# Mutating a nanobody against a RelE/ParE family toxin

The target was a type II toxin-antitoxin system RelE/ParE family toxin from Verrucomicrobiota.

Target sequence: MSRTLLYHSAIQREIRGILNYYEDISEQLADDFWDELTSAFDYARRFPFLHHFDPSGRRRCNLKRFPYHFLFLVTDLEIKVTVVRHNSRNPDYGALRR

Starting nanobody, numbered sequentially along the chain: QVQLQESGGGLVQAGDSLRLSCAASGRTIYLKTMGWFRQAPGKEREFVAASGSGTIYADSVKGRFTISRNNAKNTVYLQMNSLKPEDTAVYYCVAGILTTDDRARSEDAYDYWGQGTQVTVSS

Predicted structure:
């Protein structure tokens, strides 16, 4: 049985901000970011234990083309994405979200 | 960068039906969930229905209201049957980029809001 993918309530705001940023540069960049991010979410859901730990102790997925990563928690039934942030963001930002 | 426009509101009598429409324009590729909230005079805004991975309804409208969606037109519909005076409200279309079913009832789960359309049900 595959795990359910869940999101902390802050994730929508974080993603909306990033999409707006890329849309101002080009619509194609925003679409490319969205495609990579959502594919990465699904990959983390399917193979959570192939992801290394961030210093915060959460599992981490780095995007390849874009300078962003997300952190997530894993249970028997769920994967919960708790923060999407720029690679240069303060590493404490969103790190303790449940 | 997404705009939502509601239509189909009006004045009807108790027992009548209405169909609301909401058309999304702009960068709609990101919209995973669309839905409806309503606000009656003097009350807080409340969830009505959402269409995302599945369909979700407020208990007060189950069996009377049906949400549907035409993705080719980026449009969501709310078929409202057996209307009651208690359904009188401004109905707001909402859309979210990652709104999961467990968050669909929360206002903060939605990124975009329409201006609203008035539905008035007289007794």
């Amino acid at each position: 049985m595959s795990r359910t993918l869940l999101y902390h309530s802050a994730i929508q705001r974080e993603i909306r901000g990033i999409l707006n940023y890329y849309e101002d540069i080009s619509e194609q960049l925003a679409d490319d970011f969205w495609d990579e991010l959502t594919s990465a979410f699904d990959y983390a859901r399917r193979f959570p234990f192939l992801h290394h730990f961030d210093p915060s102790g959460r599992r981490r997925c780095n995007l390849k083309r874009f300078p962003y990563h997300f952190l997530f928690l894993v249970t028997d039934l769920e994967i919960k994405v708790t923060v999407v942030r720029h690679n240069s963001r303060n590493p404490d930002y969103g790190a303790l979200r449940r | 960068q997404v705009q939502l426009q509601e239509s189909g509101g009006g004045l009807v009598q108790a027992g009548d039906s209405l169909r609301l429409s909401c058309a999304a324009s702009g960068r709609t590729i990101y919209l995973k969930t669309m839905g409806w909230f309503r606000q009656a005079p003097g009350k807080e805004r409340e969830f009505v229905a959402a269409s995302g991975s599945g369909t979700i309804y407020a208990d007060s409208v189950k069996g009377r209201f049906t949400i549907s969606r035409n993705n080719a037109k980026n449009t969501v519909y709310l078929q409202m049957n057996s209307l009651k005076p208690e359904d009188t409200a401004v109905y707001y279309c909402v859309a979210g980029i990652l709104t999961t079913d467990d968050r669909a009832r929360s206002e903060d789960a939605y990124d975009y809001w329409g201006q609203g359309t008035q539905v008035t049900v007289s007794s």

All structures and effects described here are predictions from a structural model, plausible but never verified by measurement.

## Step 1: lysine 32 to glutamine, threonine 99 to tyrosine

With the starting design as the baseline, these mutations were predicted to raise affinity greatly. In CDR1, Lys32 had no stable contact, whereas Gln32 packed against target Trp34, perhaps because a neutral amide suited that ring better. In CDR3, position 99 merely went from grazing target Gln12 to grazing Tyr7. Neither mutation could be credited alone, and both entered the working design.

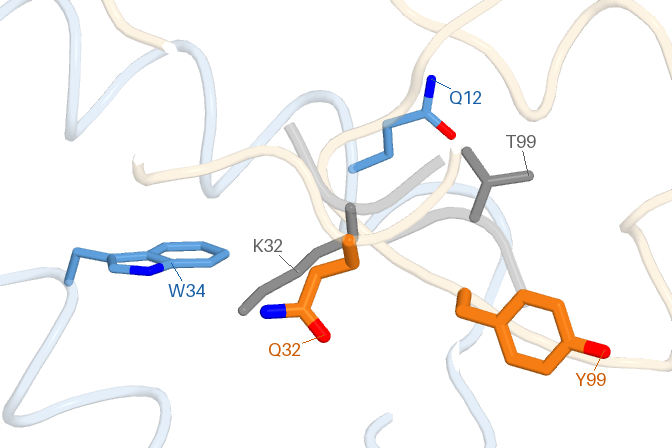
Lysine 32 to glutamine and threonine 99 to tyrosine, with old side chains gray, new ones orange, and target Gln12 and Trp34 blue. The close-ups each come from a single predicted structure, whose polar contacts are dashed; only those that persist from model to model count as bonds in the text.

## Step 2: alanine 109 to glycine, tyrosine 112 to tryptophan

As a result of these CDR3 mutations, predicted affinity decreased. Gly109 brushed target Gln12 as alanine had, and Trp112 lost tyrosine's faint contact with target Arg16. Such small differences did not explain the decline, and the pair was dropped.

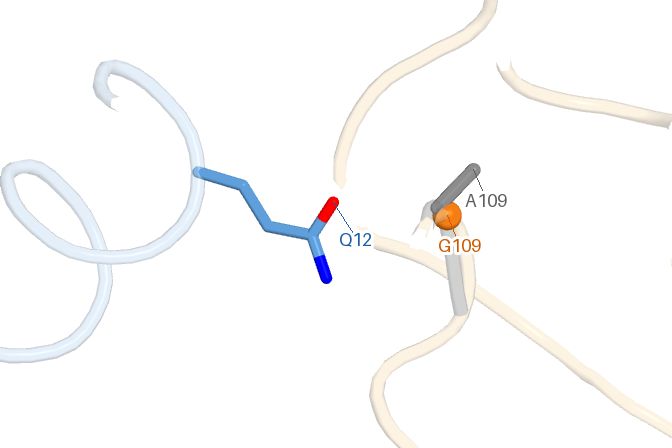
Alanine 109 to glycine, beside target Gln12.

## Step 3: leucine 98 to isoleucine, aspartate 108 to serine

With these CDR3 mutations, the complex was expected to form less readily. Leu98 lay against target Tyr7, Ile11, Gln12 and Ile15, but isoleucine, branching nearer the backbone, missed Ile15. Ser108 lost the backbone hydrogen bond to target Gln12. Either loss could have mattered, and neither mutation was kept.

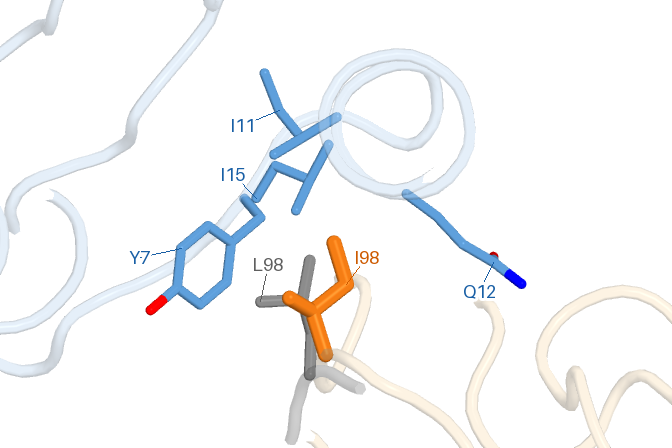
Leucine 98 to isoleucine, with target Tyr7, Ile11, Gln12 and Ile15.

## Step 4: isoleucine 56 to asparagine, tyrosine 99 to leucine

Against the working design, this pair lowered predicted affinity sharply and was discarded. Position 56, in CDR2, made no lasting contact either way, and Leu99 grazed target Gln12 instead of Tyr7. Nearby, the binder lost packing on target Ile11 and Ile15, suggesting that Tyr99 might have supported the shape of CDR3.

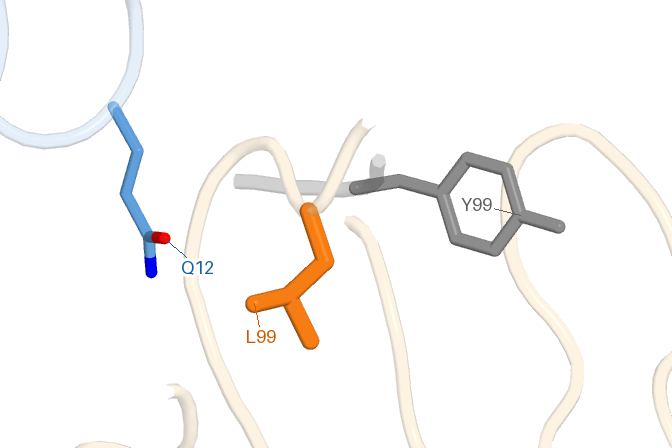
Tyrosine 99 to leucine near target Gln12, with the old binder laid onto the new pose.

## Step 5: leucine 98 to methionine, arginine 103 to tyrosine

These mutations brought a large drop in computed affinity and were not retained. Met98 stayed hydrophobic but missed target Ile11. In CDR3, Tyr103 still touched target Ser9 but lacked arginine's hydrogen bond to Gln12. The binder's Asp108 also lost its bond to Gln12, so the polar network there appeared weakened.

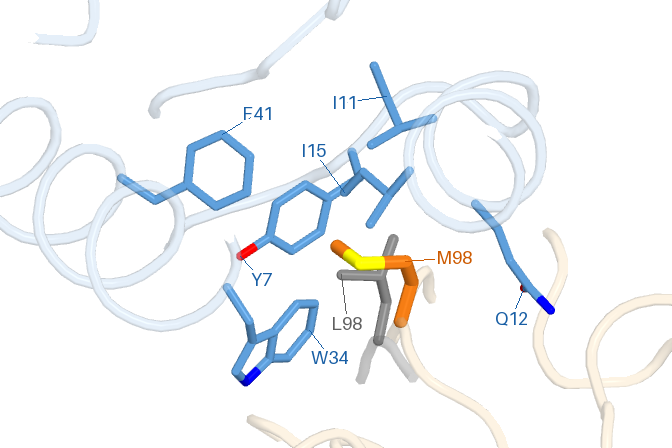
Leucine 98 to methionine, among target Tyr7, Ile11, Gln12 and Ile15.

## Step 6: arginine 27 to lysine, isoleucine 97 to methionine

The complex was predicted to form far less readily with this pair, which was set aside. In CDR1, Arg27 formed salt bridges with target Glu23, Glu27 and Asp31. Lysine, with its smaller charged group, lost Glu23 and a hydrogen bond to the Glu27 backbone. In CDR3, Met97 kept target Ile15 but traded Gln12 for Trp34, while binder Arg103 and Asp108 lost their bonds to Gln12.

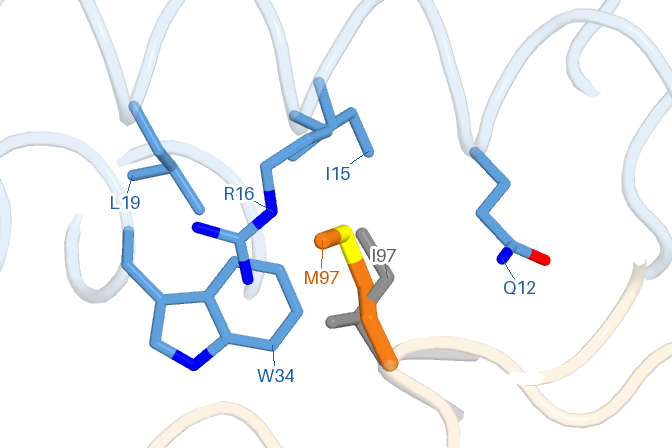
Isoleucine 97 to methionine, with target Gln12, Ile15 and Trp34.

## Step 7: tyrosine 30 to phenylalanine, tyrosine 99 to leucine

Relative to the working design, these mutations greatly lowered predicted affinity, and both were reverted. In CDR1, Phe30 preserved the packing on target Leu19, Ala30 and Trp34 but had no hydroxyl to bond with Asp31. Leu99 again shifted from target Tyr7 toward Gln12, and binder Leu98 again lost target Ile11, casting suspicion on position 99.

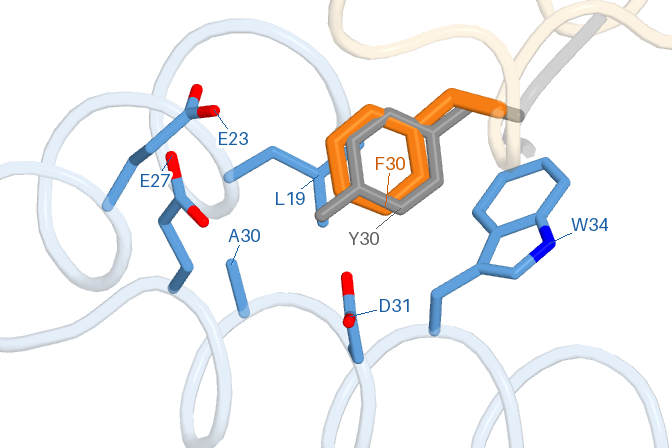
Tyrosine 30 to phenylalanine, with target Leu19, Ala30, Asp31 and Trp34.

## Step 8: alanine 109 to glutamine, aspartate 111 to asparagine

Following these CDR3 mutations, modelled affinity fell. Gln109 gained a backbone hydrogen bond to target Gln12, but neutral Asn111 gave up aspartate's salt bridge to target Arg16 and its hydrogen bond to Gln12. The lost charge pairing probably outweighed the gain, and the pair was rejected.

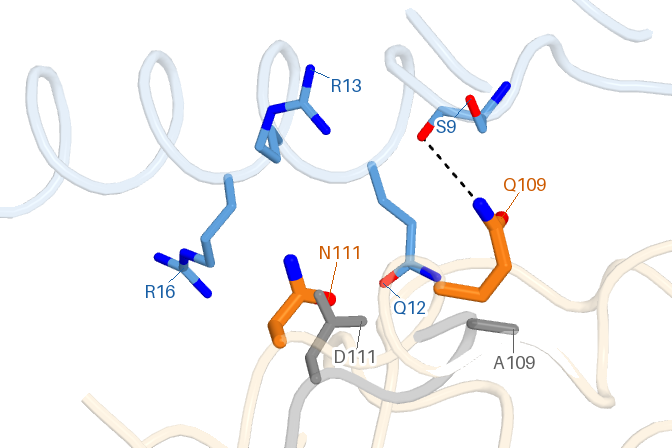
Aspartate 111 to asparagine and alanine 109 to glutamine, near target Gln12 and Arg16.

## Step 9: aspartate 108 to serine, aspartate 111 to serine

With both serines, the complex was expected to form much less readily, so the aspartates stayed. Ser108 touched target Ser9 instead of bonding to Gln12. Ser111 hydrogen-bonded to target Gln12 and, through its backbone, to Arg16, but the salt bridge was gone. Neutral contacts seemed a poor substitute for charge.

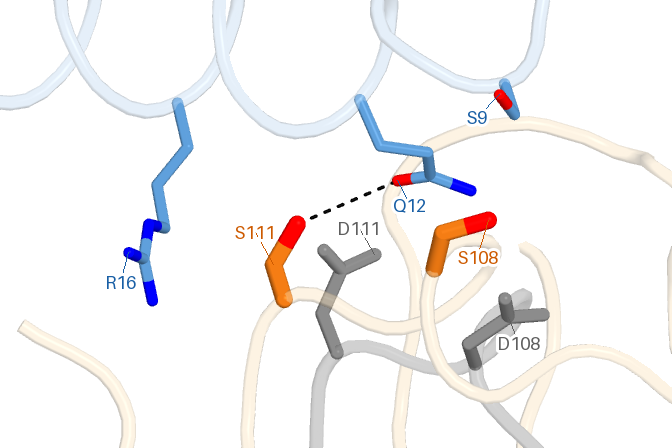
Aspartates 111 and 108 to serine, with target Ser9, Gln12 and Arg16.

## Step 10: isoleucine 29 to leucine, leucine 98 to asparagine

This pair left predicted affinity far below the baseline and was abandoned. The model could not place the binder reliably, so new contacts were unknown. Ile29, in CDR1, had only skimmed target Asp31 and Trp34, making polar asparagine in Leu98's largely hydrophobic site the likelier cause.

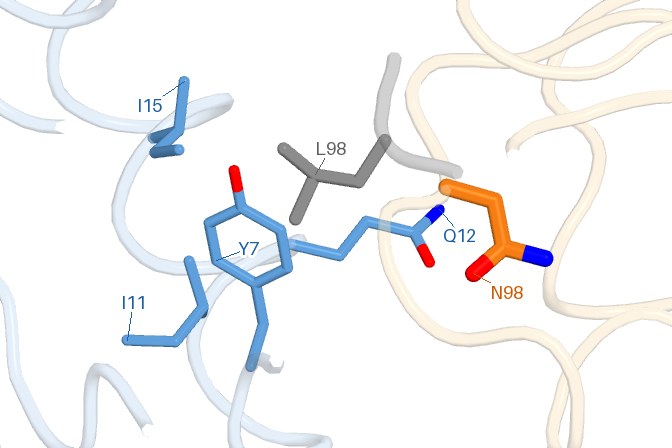
Leucine 98 to asparagine, with target Tyr7, Ile11, Gln12 and Ile15.

## Step 11: tyrosine 30 to phenylalanine, threonine 100 to arginine

As a result of these mutations, predicted affinity increased. Phe30 again kept its packing without the bond to target Asp31. In CDR3, Thr100 had simply rested on target Tyr7. The longer Arg100 added hydrogen bonds to the Tyr7 backbone and to Gln12, while binder Arg103 released Gln12 and binder Asp102 reached target Leu6. Arginine plausibly drove the gain, though it was not tested alone. Both joined the working design.

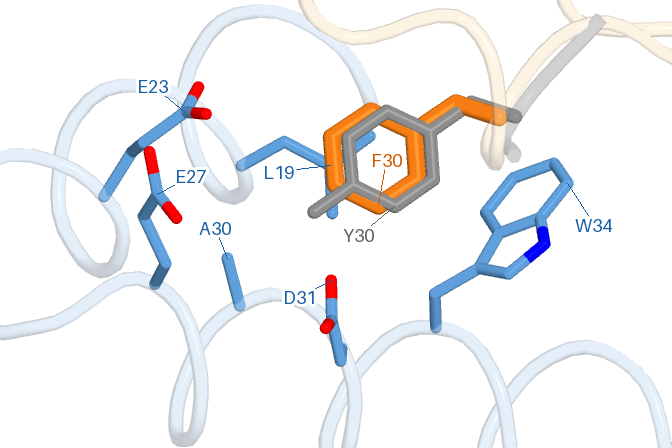
Tyrosine 30 to phenylalanine, beside target Leu19, Asp31 and Trp34.

## Step 12: isoleucine 29 to tyrosine, phenylalanine 30 to leucine

Given this pair, the complex was predicted to form far less readily. Tyr29 added a hydrogen bond to target Asp31 and packing on Trp34, but the smaller Leu30 lost target Ala30. Binder Gln32 also left Trp34, and Arg100 lost its bond to the target's Tyr7 backbone. Neither mutation was carried forward.

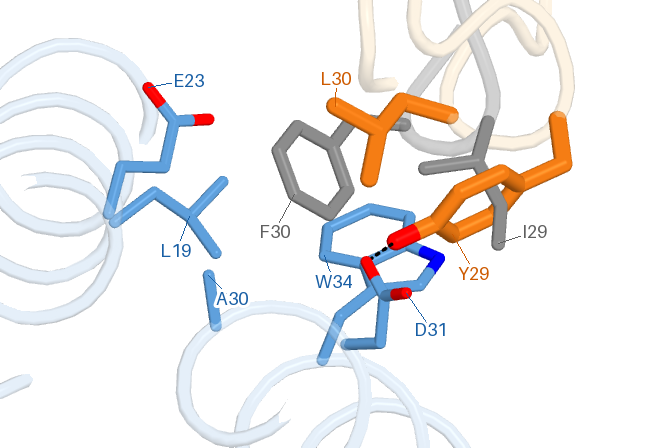
Phenylalanine 30 to leucine and isoleucine 29 to tyrosine, with target Leu19, Ala30, Asp31 and Trp34.

## Step 13: tyrosine 112 to arginine

Compared with the working design, this single mutation sharply reduced predicted affinity and was dropped. Tyr112 had only brushed target Arg16, yet the variant had no dependable pose. Charge repulsion was possible, but since tryptophan had also featured in a decline, tyrosine may instead have supported the loop.

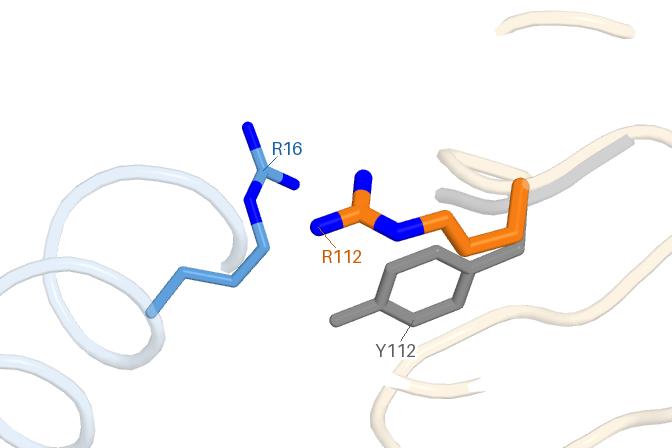
Tyrosine 112 to arginine near target Arg16, with the variant laid onto the earlier design's pose.

## Step 14: isoleucine 97 to lysine, tyrosine 99 to leucine

These mutations caused a steep fall in computed affinity and were discarded. The binder docked differently: Lys97 left Ile97's site on target Gln12 and Ile15 for Trp34 and a salt bridge with Asp31, while the Leu99 backbone bonded to target Arg16. A charge may have been unwelcome beside Ile15, although Leu99 had accompanied large losses before.

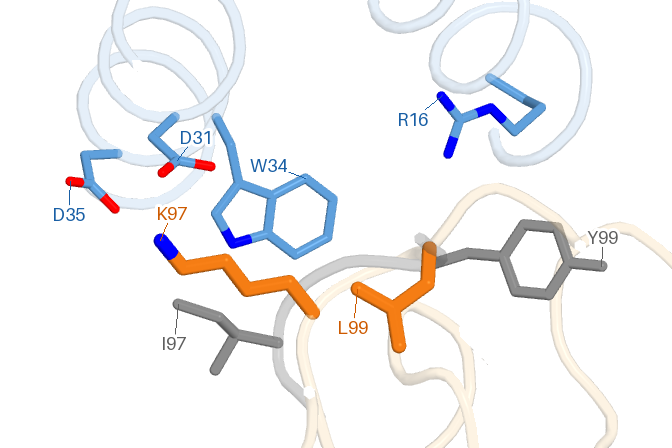
Isoleucine 97 to lysine and tyrosine 99 to leucine, with target Arg16, Asp31 and Trp34 and the old binder laid onto the new pose.

## Step 15: isoleucine 97 to leucine, alanine 109 to glutamate

With these mutations, the complex was expected to form much less readily, and neither was kept. Leu97 retained target Gln12 and Ile15 and added Arg16, while Glu109 gained a backbone bond to Gln12. Only binder Asp102's packing on target Leu6 disappeared, so the contacts hardly explained the result.

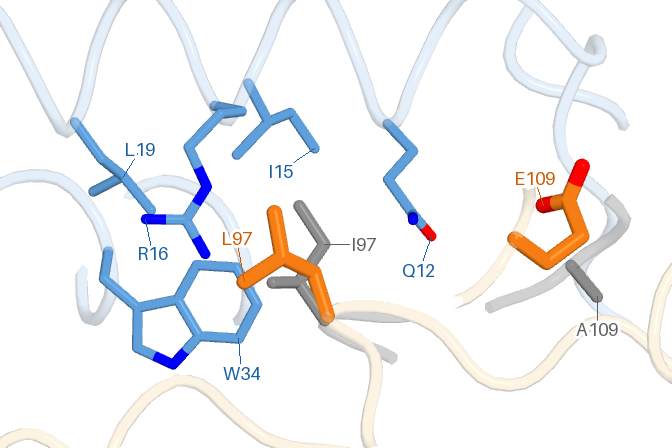
Isoleucine 97 to leucine and alanine 109 to glutamate, with target Gln12, Ile15 and Arg16.

## Step 16: isoleucine 29 to tyrosine

With the working design as the baseline, this mutation raised predicted affinity and was adopted. Ile29 had packed only on target Asp31. Tyrosine extended across Trp34 and Asp35 and hydrogen-bonded to Asp35, its ring and hydroxyl apparently suiting this aromatic and acidic surface. This also implicated Leu30 in the loss at step 12.

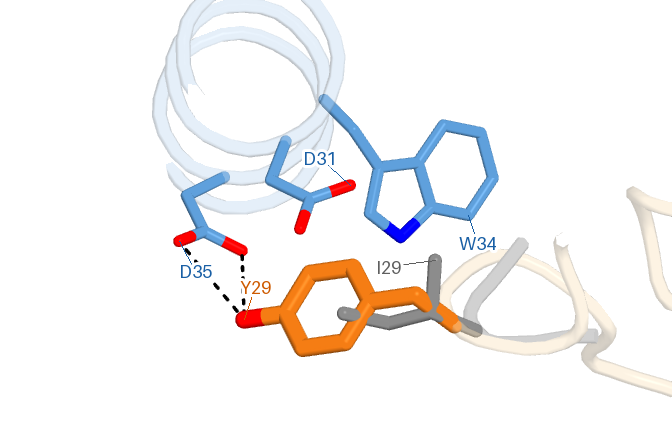
Isoleucine 29 to tyrosine, with target Asp31, Trp34 and Asp35.

## Step 17: phenylalanine 30 to serine, isoleucine 97 to serine

After these mutations, predicted affinity dropped greatly, and no trustworthy pose emerged. Phe30 had covered target Leu19 and Trp34, and Ile97 target Gln12 and Ile15. Small polar serines presumably could not replace that packing, and both were rejected.

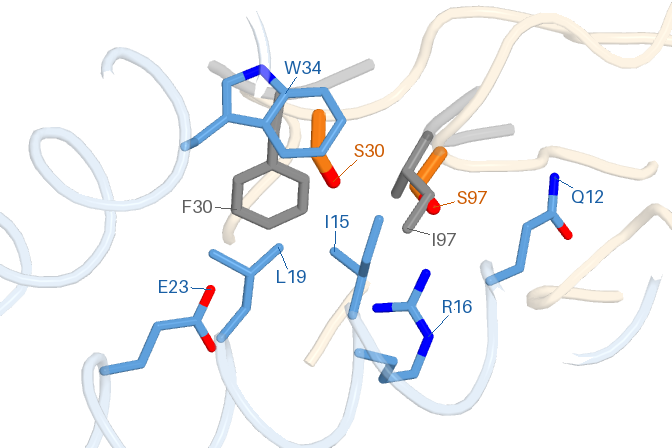
Phenylalanine 30 and isoleucine 97 to serine, with target Gln12, Ile15, Leu19 and Trp34.

## Step 18: phenylalanine 30 to methionine, leucine 98 to isoleucine

Carrying this pair, the binder was predicted to form its complex far less readily, and its placement was uncertain. Phe30's fit on target Leu19 and Trp34, and Leu98's on Tyr7, Gln12 and Ile15, seemed to depend on shape as well as hydrophobicity. The working design stood.

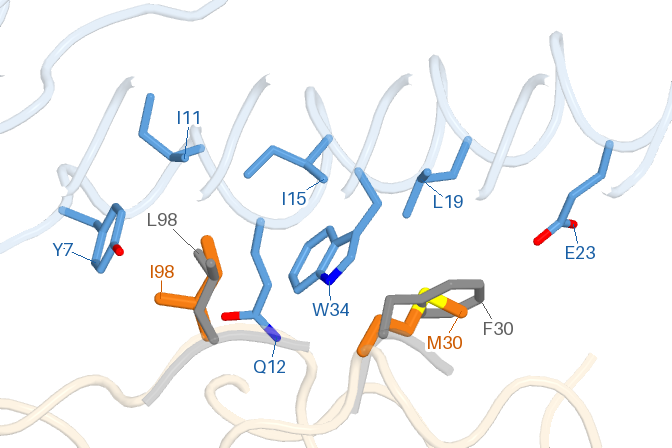
Leucine 98 to isoleucine and phenylalanine 30 to methionine, with target Tyr7, Ile15, Leu19 and Trp34.

## The final design and what the predictions favored

The best design, from step 16, carried Tyr29, Phe30, Gln32, Tyr99 and Arg100. Its interface was confidently modelled, and its predicted affinity far exceeded that of the starting design.

Final sequence: QVQLQESGGGLVQAGDSLRLSCAASGRTYFLQTMGWFRQAPGKEREFVAASGSGTIYADSVKGRFTISRNNAKNTVYLQMNSLKPEDTAVYYCVAGILYRDDRARSEDAYDYWGQGTQVTVSS

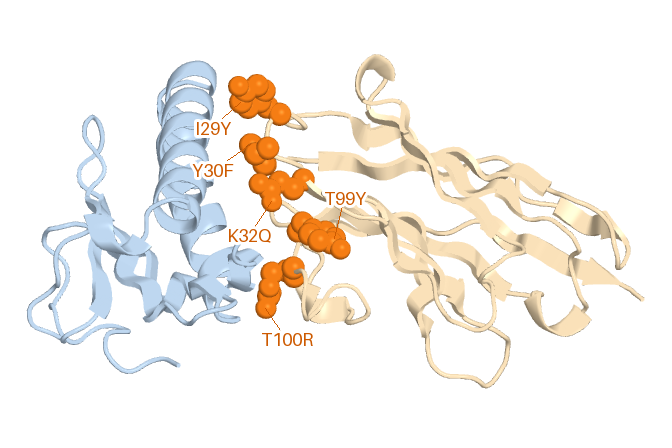
The final complex, with the target pale blue, the binder pale orange and mutated side chains as orange spheres.

The predictions favored a close hydrophobic fit: an aromatic ring at binder position 30 against target Leu19 and Trp34, and Ile97 and Leu98 over target Ile15. Binder Tyr29 and Gln32 added cover on Trp34, with Tyr29 also bonding to target Asp35.

Around that core, they favored complementary charges and hydrogen bonds. Binder Arg27 met target Glu23, Glu27 and Asp31, binder Asp111 paired with target Arg16, and binder Arg100, Asp108 and Asp111 converged on target Gln12.

They disfavored polar or reshaped side chains at binder positions 30, 97 and 98, loss of the charge at 111, and replacement of Tyr99 or Tyr112 despite their marginal contacts. Most of these warnings came from paired mutations, so individual blame remained an inference.